# Variants of a nanobody against a Streptomyces carrier domain-containing protein

The starting design is a 124-residue nanobody that sits across a helix and an adjoining loop of its target, a carrier domain-containing protein from Streptomyces. All structures here are computed rather than measured, so every effect on binding is a prediction.

Target sequence: MSAVQEKLTGLLVSQLGVPAAKIEPGITYKDLALDSLALIELTMLINRELGGALDDDVLQGETTIADTVELIESQGVRA

Starting nanobody: EVQLVESGGGVVQPGGSLRLSCAASGFRLRLYNMEWVRQAPGKGPEWVSSIDADKGEILYADSVKGRFTISRDNSKNTLYLQMNSLRPEDTALYYCARGRPGTSYEYPGDYDYSSQGTLVTVSS

Modelled complex:
């Protein structure tokens, strides 16, 4: 598990209330029951806590945790 | 180690067709907005077509609409441009470009990597 994936998982659990047992790299945000408002909040948390630069509409229901990690890492972020 | 390698350029008669390929390595093509750009000799770059990362929404410049088709094959990590009904004014260096990660779908010119380009010449 990469440092970015570890930090992202922590945000999902601690700030968005996602059960840790549900989290795996291939799970979609839709399957985690996160709606569009929650994804905007996650985006804000990623940008503030991880130093990402994601626009508000990049993360969608079909986006996976692994997809998010690649996007963050491709911006040069190392958590 | 992000690389974009294009191929398929060449000389073709007016009304002919060419298919350009852009093979991506070092990233998963499906996660990024992708575009084709062309630059005629002595002119600035001109956006041609784009495909967005998420929904695969496709846009074309008016000058190519109906003649060019952008597509991607995520299993081969390759972007394509099918160019039909080619005209002399389509003569240009064509290259593919990757949209800056984490940005909303936008055109033209918002990219962080591009290929070197392949020359397309349309002449009798």

Residues are numbered sequentially along each chain, with no antibody numbering scheme. On the target helix, Asp67 and Glu70 form salt bridges with binder Arg28, and Asp67 forms another with binder Arg30. Binder Leu31 rests against both acids, Tyr32 hydrogen-bonds to target Glu70 and Ser74, and binder Pro101 lies against target Ser74 and Gln75. On the target loop, Asp55 meets binder Gly102 and Ser104, Asp57 also meets Ser104, and Gln60 hydrogen-bonds to binder Asp54. Each variant below mutates the nanobody and is compared with its parent, the best design up to that point.

Variant 1 combines L31G and S104Y. Leu31 rests on target Asp67 and Glu70, while Ser104 hydrogen-bonds to target Asp55 and Asp57. Computed binding goes down sharply, and the starting design remains the parent. The variant cannot be placed reliably on the target. Glycine may leave a gap over the helix, or tyrosine may crowd the loop, but the two effects cannot be separated.

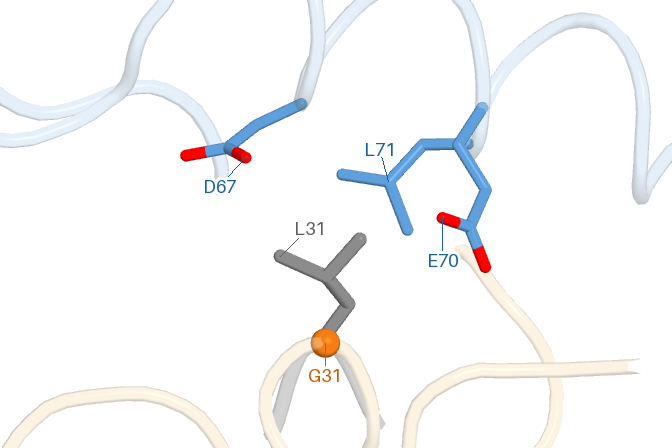
L31G overlaid on the parent's pose near target Asp67, Glu70 and Leu71, with the old side chain gray, the new residue orange and the target residues blue. Dashes in these pictures mark polar contacts in a single prediction; the discussion ignores those that don't recur across predictions.

Variant 2 makes one mutation, Y105K, at a tyrosine with no persistent target contact. Computed binding goes up, and this becomes the parent. The lysine finds no lasting partner either, so direct contacts do not explain the gain. A positive charge near this acidic surface may help through longer-range attraction.

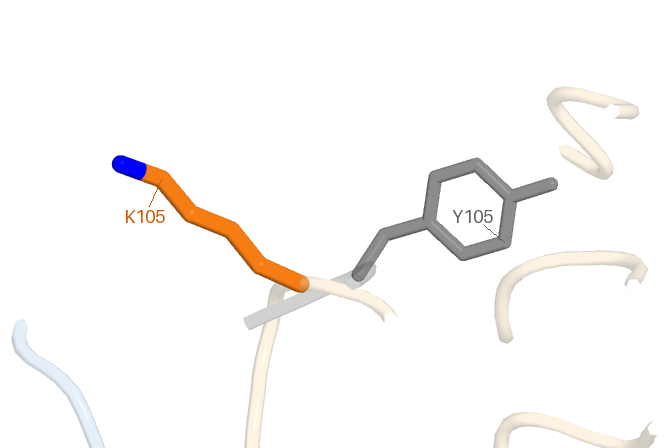
Y105K, with no target residue near enough to draw.

Variant 3 pairs F27N with R28H. Phe27 only grazes target Glu70, whereas Arg28 forms salt bridges with target Asp67 and Glu70. Computed binding goes down a long way, and the parent is kept. No dependable bound arrangement emerges. The cause could be the loss of the arginine's charge, or of a phenylalanine that helps shape the binder's own loop.

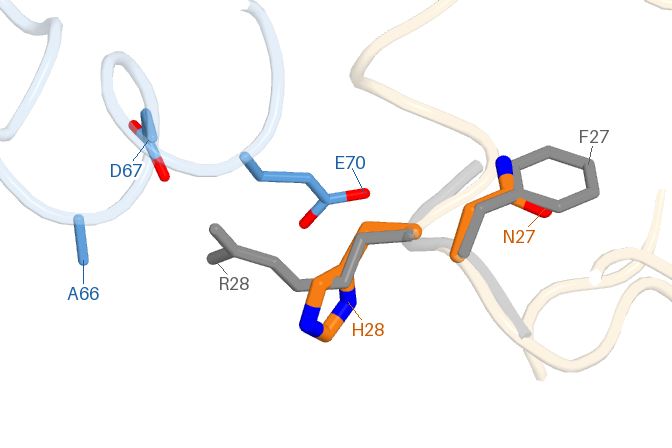
R28H and F27N overlaid on the parent's pose, with target Ala66, Asp67 and Glu70.

Variant 4 carries L31H, Y32K and T103F. Leu31 and Tyr32 cover the target helix at Asp67, Glu70, Leu71 and Ser74, and Thr103 brushes target Asp55 and Val58. The set is dropped, as computed binding goes down steeply. Its position on the target is uncertain. Replacing two neighbouring side chains that lie on the helix is a plausible cause, though the new phenylalanine may contribute.

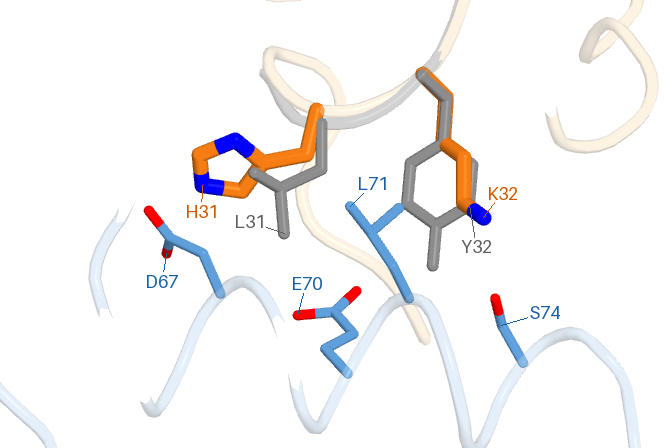
L31H and Y32K on the parent's pose, beside target Asp67, Glu70, Leu71 and Ser74.

Variant 5 is G102M alone. The Gly102 backbone hydrogen-bonds to the backbone of target Asp55. With methionine, computed binding goes down sharply, and the parent stands. There is no convincing complex to inspect. A bond between backbones brings the chains very close, and there is probably little room for a side chain. Glycine may also allow a turn that other residues resist.

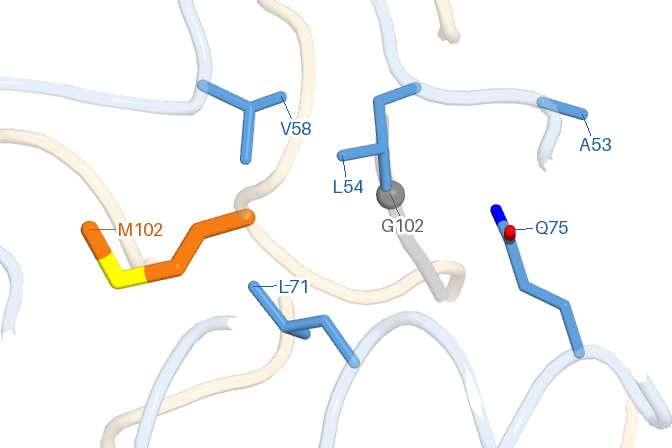
G102M on the parent's pose, among target Ala53, Leu54, Val58, Leu71 and Gln75.

Variant 6 brings together A53G, K55R and I58T. Binder Lys55 lightly touches target Gln60, while binder Ala53 and Ile58 have no regular partner on the target. Computed binding goes down by a wide margin, and the variant is set aside. It has no well-defined placement, and the sparse original contacts do not explain so large a loss.

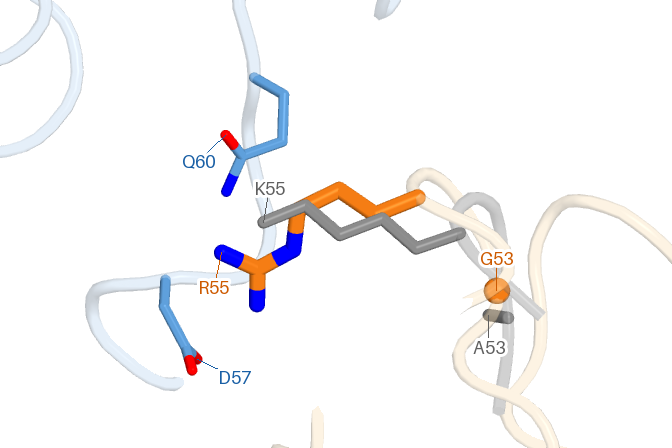
K55R and A53G, with target Asp57 and Gln60.

Variant 7 combines R28H, G102S and T103R. Arg28 pairs with target Asp67 and Glu70, Gly102 bonds to the target Asp55 backbone, and Thr103 skims target Asp55 and Val58. Computed binding goes down heavily, leaving the parent in place. His28 hydrogen-bonds to Glu70 but makes no salt bridge. Ser102 now pairs with the backbone of target Ala53, and the Arg103 backbone takes over Asp55. The binder loop seems to have slipped, since Pro101 also leaves target Ser74 and Ser104 loses its bond to target Asp57.

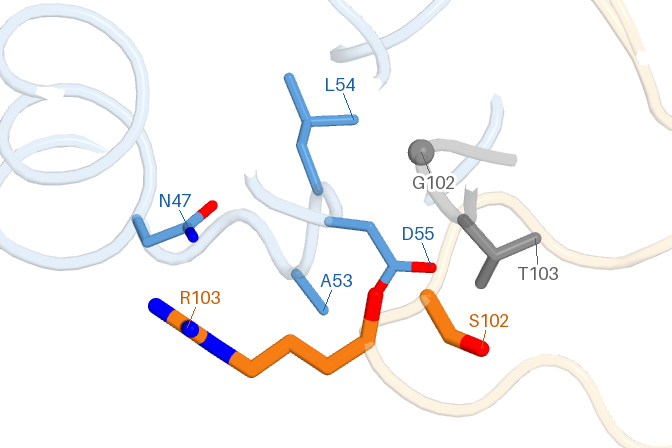
G102S and T103R, with the parent laid onto the new pose beside target Asn47, Ala53, Leu54 and Asp55.

Variant 8 pairs I58T with E106Y. Neither original residue contacts the target consistently. Computed binding goes up, and both mutations join Y105K in the parent. The new residues also lack steady contacts, so the reason is probably indirect. Removing a glutamate could ease repulsion from the acidic target, but neither mutation is tested alone.

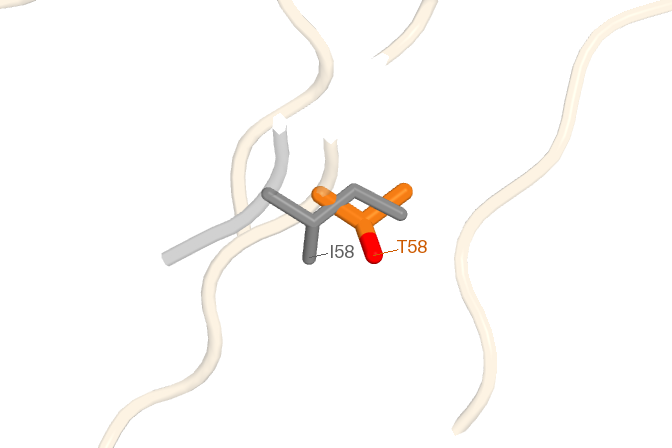
I58T, with no target residue within drawing distance.

Variant 9 carries R28Q, G102D and S104K. In this parent, Arg28 reaches the target Ala66 backbone as well as its two acids, Gly102 bonds to target Asp55, and Ser104 to target Asp55 and Asp57. Computed binding goes down greatly, and none of the three is kept. The binding geometry is unresolved. Aspartate at 102 is a reasonable suspect, since it adds bulk and negative charge beside the target's Asp55.

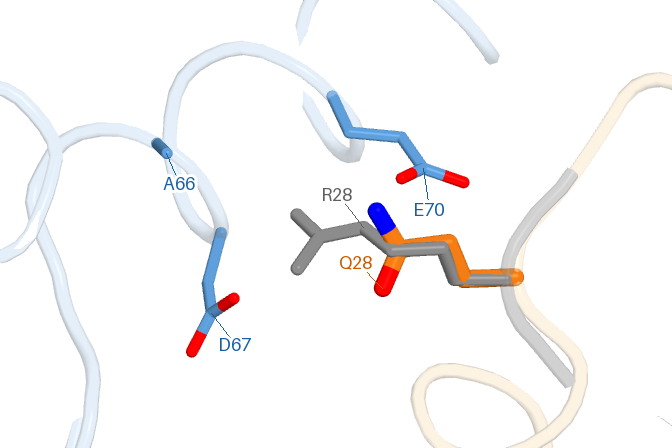
R28Q overlaid on the parent's pose, with target Ala66, Asp67 and Glu70.

Variant 10 combines G102V and K105N. Gly102 makes its backbone bond to target Asp55, which Lys105 now just reaches. The parent is retained, because computed binding goes down sharply. No trustworthy placement is found. A branched valine probably fits poorly at 102, and removing the lysine's charge may add to the cost.

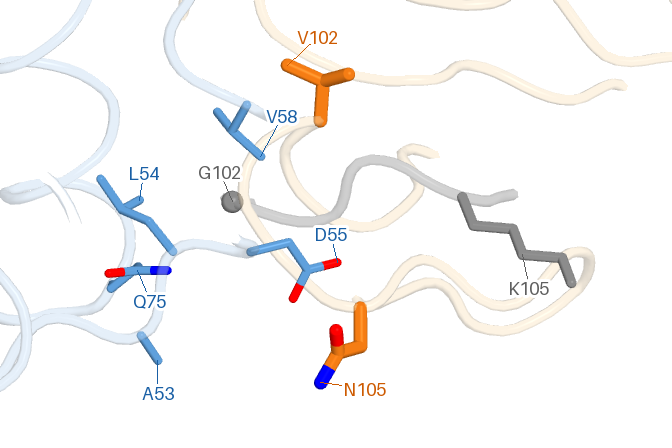
G102V and K105N on the parent's pose, with target Ala53, Leu54, Asp55, Val58 and Gln75.

Variant 11 makes R30Q, L31I and S104G. Arg30 forms a salt bridge with target Asp67, Leu31 leans on target Asp67 and Glu70, and Ser104 bonds to the target loop's two aspartates. Computed binding goes down a great deal, and the set is discarded. The complex is too uncertain to assign contacts. Losing a charge at the helix and a hydroxyl at the loop may loosen both halves of the interface at once.

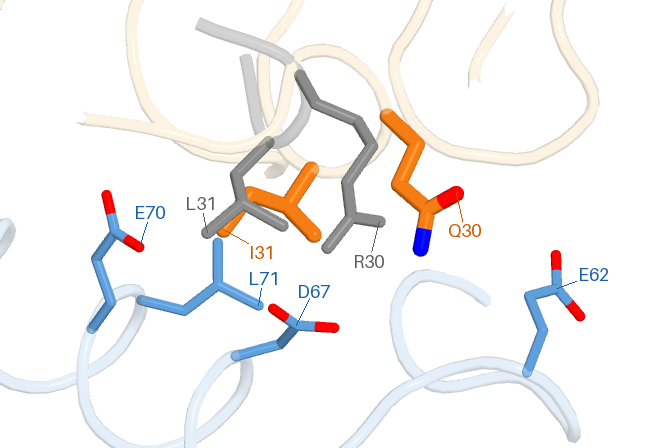
L31I and R30Q, with target Glu62, Asp67, Glu70 and Leu71.

Variant 12 is the single mutation F27S, at a residue in only glancing contact with target Glu70. Computed binding goes down steeply, so phenylalanine stays. Ser27 actually gains a hydrogen bond to Glu70, which leaves the loss unexplained by contacts. An aromatic residue here often supports a nanobody's first binding loop from within, and that support may matter more than an extra bond.

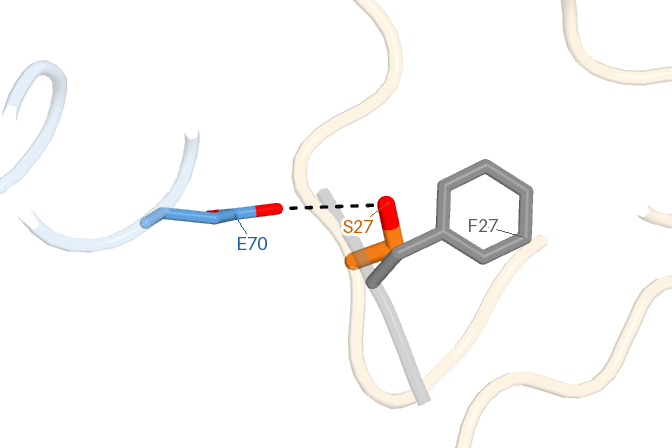
F27S beside target Glu70.

Variant 13 combines R28N, T103K and Y107V. Arg28 engages target Ala66, Asp67 and Glu70, Thr103 brushes target Asp55 and Val58, and Tyr107 has no stable contact. Computed binding goes up, and all three pass into the parent. Asn28 gives up both salt bridges and the Ala66 bond, but holds Glu70 through backbone and side-chain hydrogen bonds. Lys103 touches the target as lightly as threonine did, and Val107 stays unengaged. The contacts do not account for the gain, though the lysine's charge may suit the acidic loop.

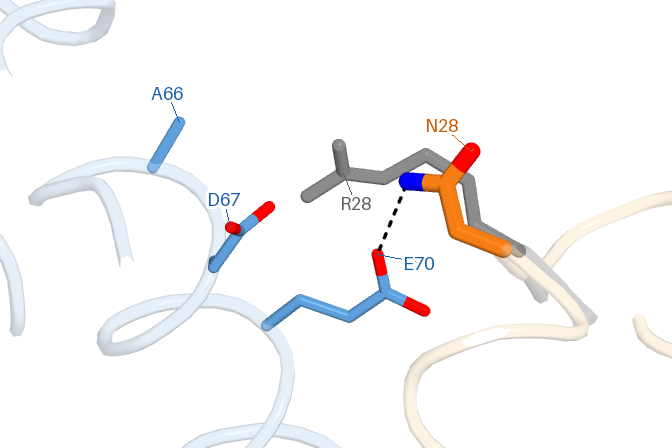
R28N, with target Ala66, Asp67 and Glu70.

Variant 14 reverses a charge with D112R. Asp112 makes only marginal contact with target Ser74. Computed binding goes down drastically, and the aspartate is retained. The nanobody no longer has a clear position on the target. Asp112 may help organize the base of the binder's long third loop; whatever the cause, added positive charge does not help everywhere.

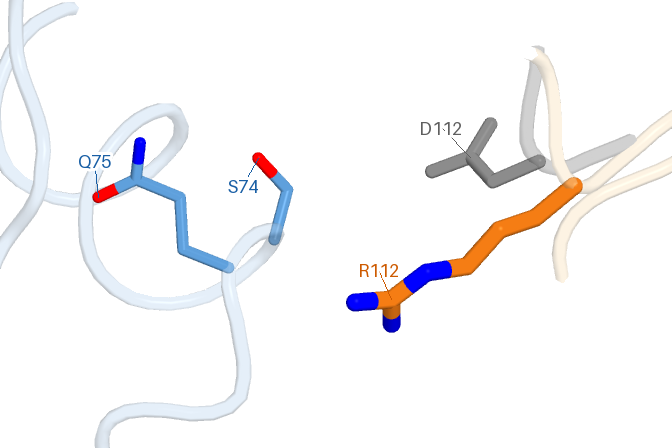
D112R overlaid on the parent's pose, near target Ser74 and Gln75.

Variant 15 carries N28R, R30H and K103T. Asn28 bonds to target Glu70, Arg30 pairs with target Asp67, and Lys103 grazes target Asp55 and Val58. Computed binding goes down sharply, and the parent is unchanged. Arg28 recovers both salt bridges and its bond to target Ala66, Thr103 remains a light contact, and His30 scarcely reaches Asp67. The restored bridges apparently cannot make up for the other changes.

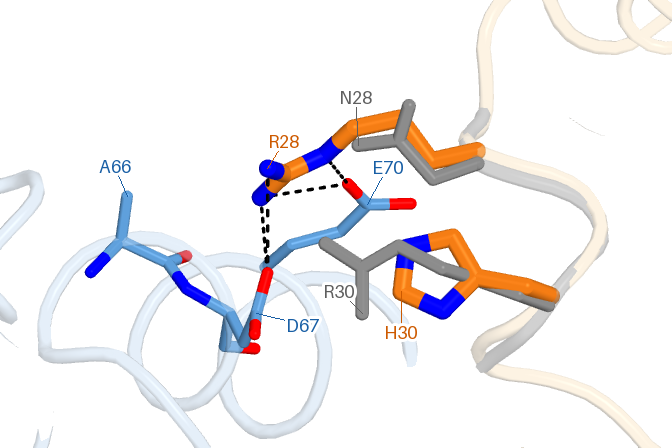
N28R and R30H, with target Ala66, Asp67 and Glu70.

Variant 16 is S104D. The serine hydrogen-bonds to target Asp55 and Asp57. Here computed binding goes down, and the mutation is not kept. Asp104 preserves the backbone bond to Asp55 and lies against both target aspartates, but the side-chain hydrogen bonds are gone. Repulsion from a carboxylate placed where a hydroxyl donor sat is the likely reason.

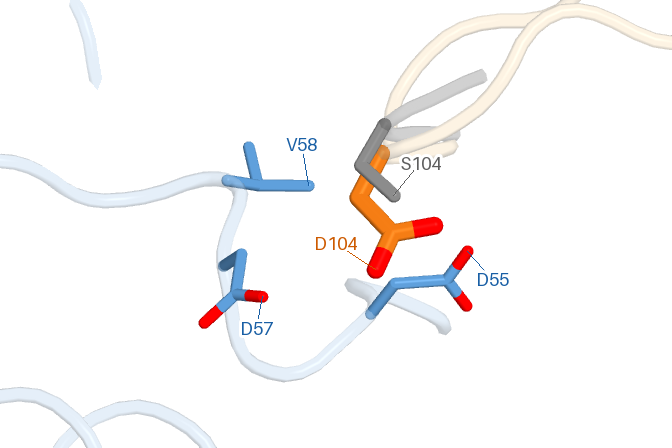
S104D beside target Asp55, Asp57 and Val58.

Variant 17 makes G102Y, at the glycine whose backbone pairs with target Asp55. Computed binding goes down a long way, and glycine is kept. As with methionine, no credible bound structure results, which fits a position with little space for a side chain.

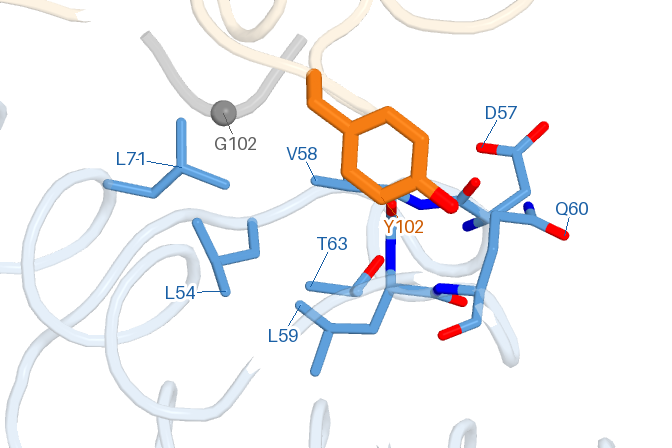
G102Y on the parent's pose, among target Leu54, Asp57, Val58, Leu59, Gln60, Thr63 and Leu71.

Variant 18 combines N28P, L31I and Y32H. All three original residues contact target Glu70, with Leu31 also on target Asp67 and Tyr32 on target Ser74. Computed binding goes down heavily, and the parent stays. Pro28 touches Glu70 without hydrogen-bonding, as expected of a residue with no backbone NH. Ile31 adds contact with target Leu71, but His32 loses Ser74, and binder Pro101 no longer rests on target Gln75. The lost hydrogen bonds probably outweigh the extra packing.

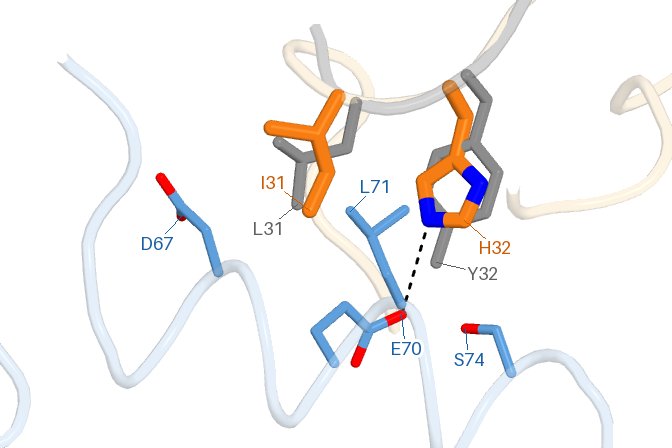
Y32H and L31I, with target Asp67, Glu70, Leu71 and Ser74.

Variant 19 makes R30H by itself, at the arginine that forms a salt bridge with target Asp67. Computed binding goes down, and arginine is retained. The shorter, mostly neutral histidine hardly meets Asp67, so the missing bridge is the likely cause. The drop is smaller than in variant 15, suggesting that N28R and K103T together carried a further cost there.

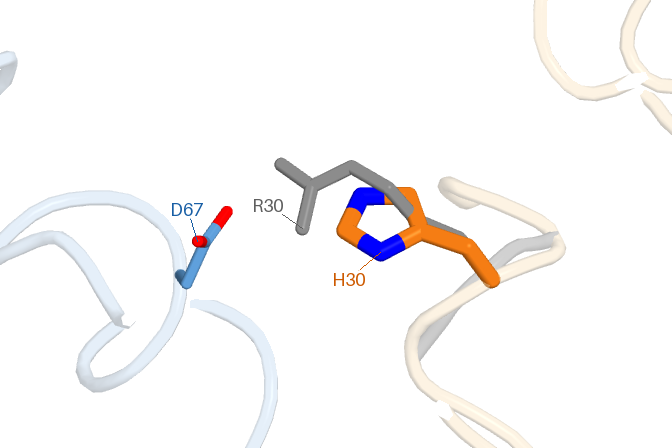
R30H beside target Asp67.

The best design overall is variant 13, which carries R28N, I58T, T103K, Y105K, E106Y and Y107V. Its computed binding is far above that of the starting design, and its interface is predicted with confidence.

Final nanobody: EVQLVESGGGVVQPGGSLRLSCAASGFNLRLYNMEWVRQAPGKGPEWVSSIDADKGETLYADSVKGRFTISRDNSKNTLYLQMNSLRPEDTALYYCARGRPGKSKYVPGDYDYSSQGTLVTVSS

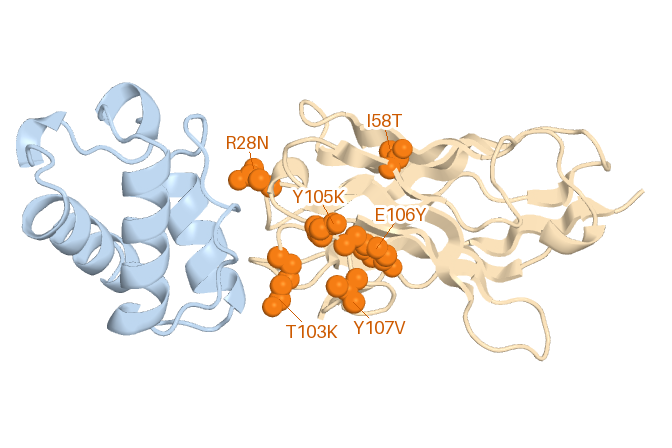
The whole final complex, with the target pale blue, the binder pale orange and the side chains that differ from the start as orange spheres.

The predictions favor a binder that holds both the target's helix and its acidic loop. At the helix, that means a long, positive side chain at binder position 30 for target Asp67, leucine at 31 for packing, and tyrosine at 32 to bond with target Glu70 and Ser74. Binder Pro101 covers target Ser74 and Gln75. Position 28 can do without salt bridges, at least alongside T103K and Y107V, with asparagine bonding to target Glu70 through both backbone and side chain. At the loop, the models favor glycine at binder position 102 for backbone pairing with target Asp55, and a small hydrogen-bond donor such as serine at 104.

Around these contacts, the favored designs make binder positions 103 to 106 more positive, although only Y105K shows a benefit on its own. The predictions argue against a side chain at 102, an acid at 104 or histidine at 30. They also favor keeping binder Phe27 and Asp112, which hardly contact the target but may hold the binding loops in shape.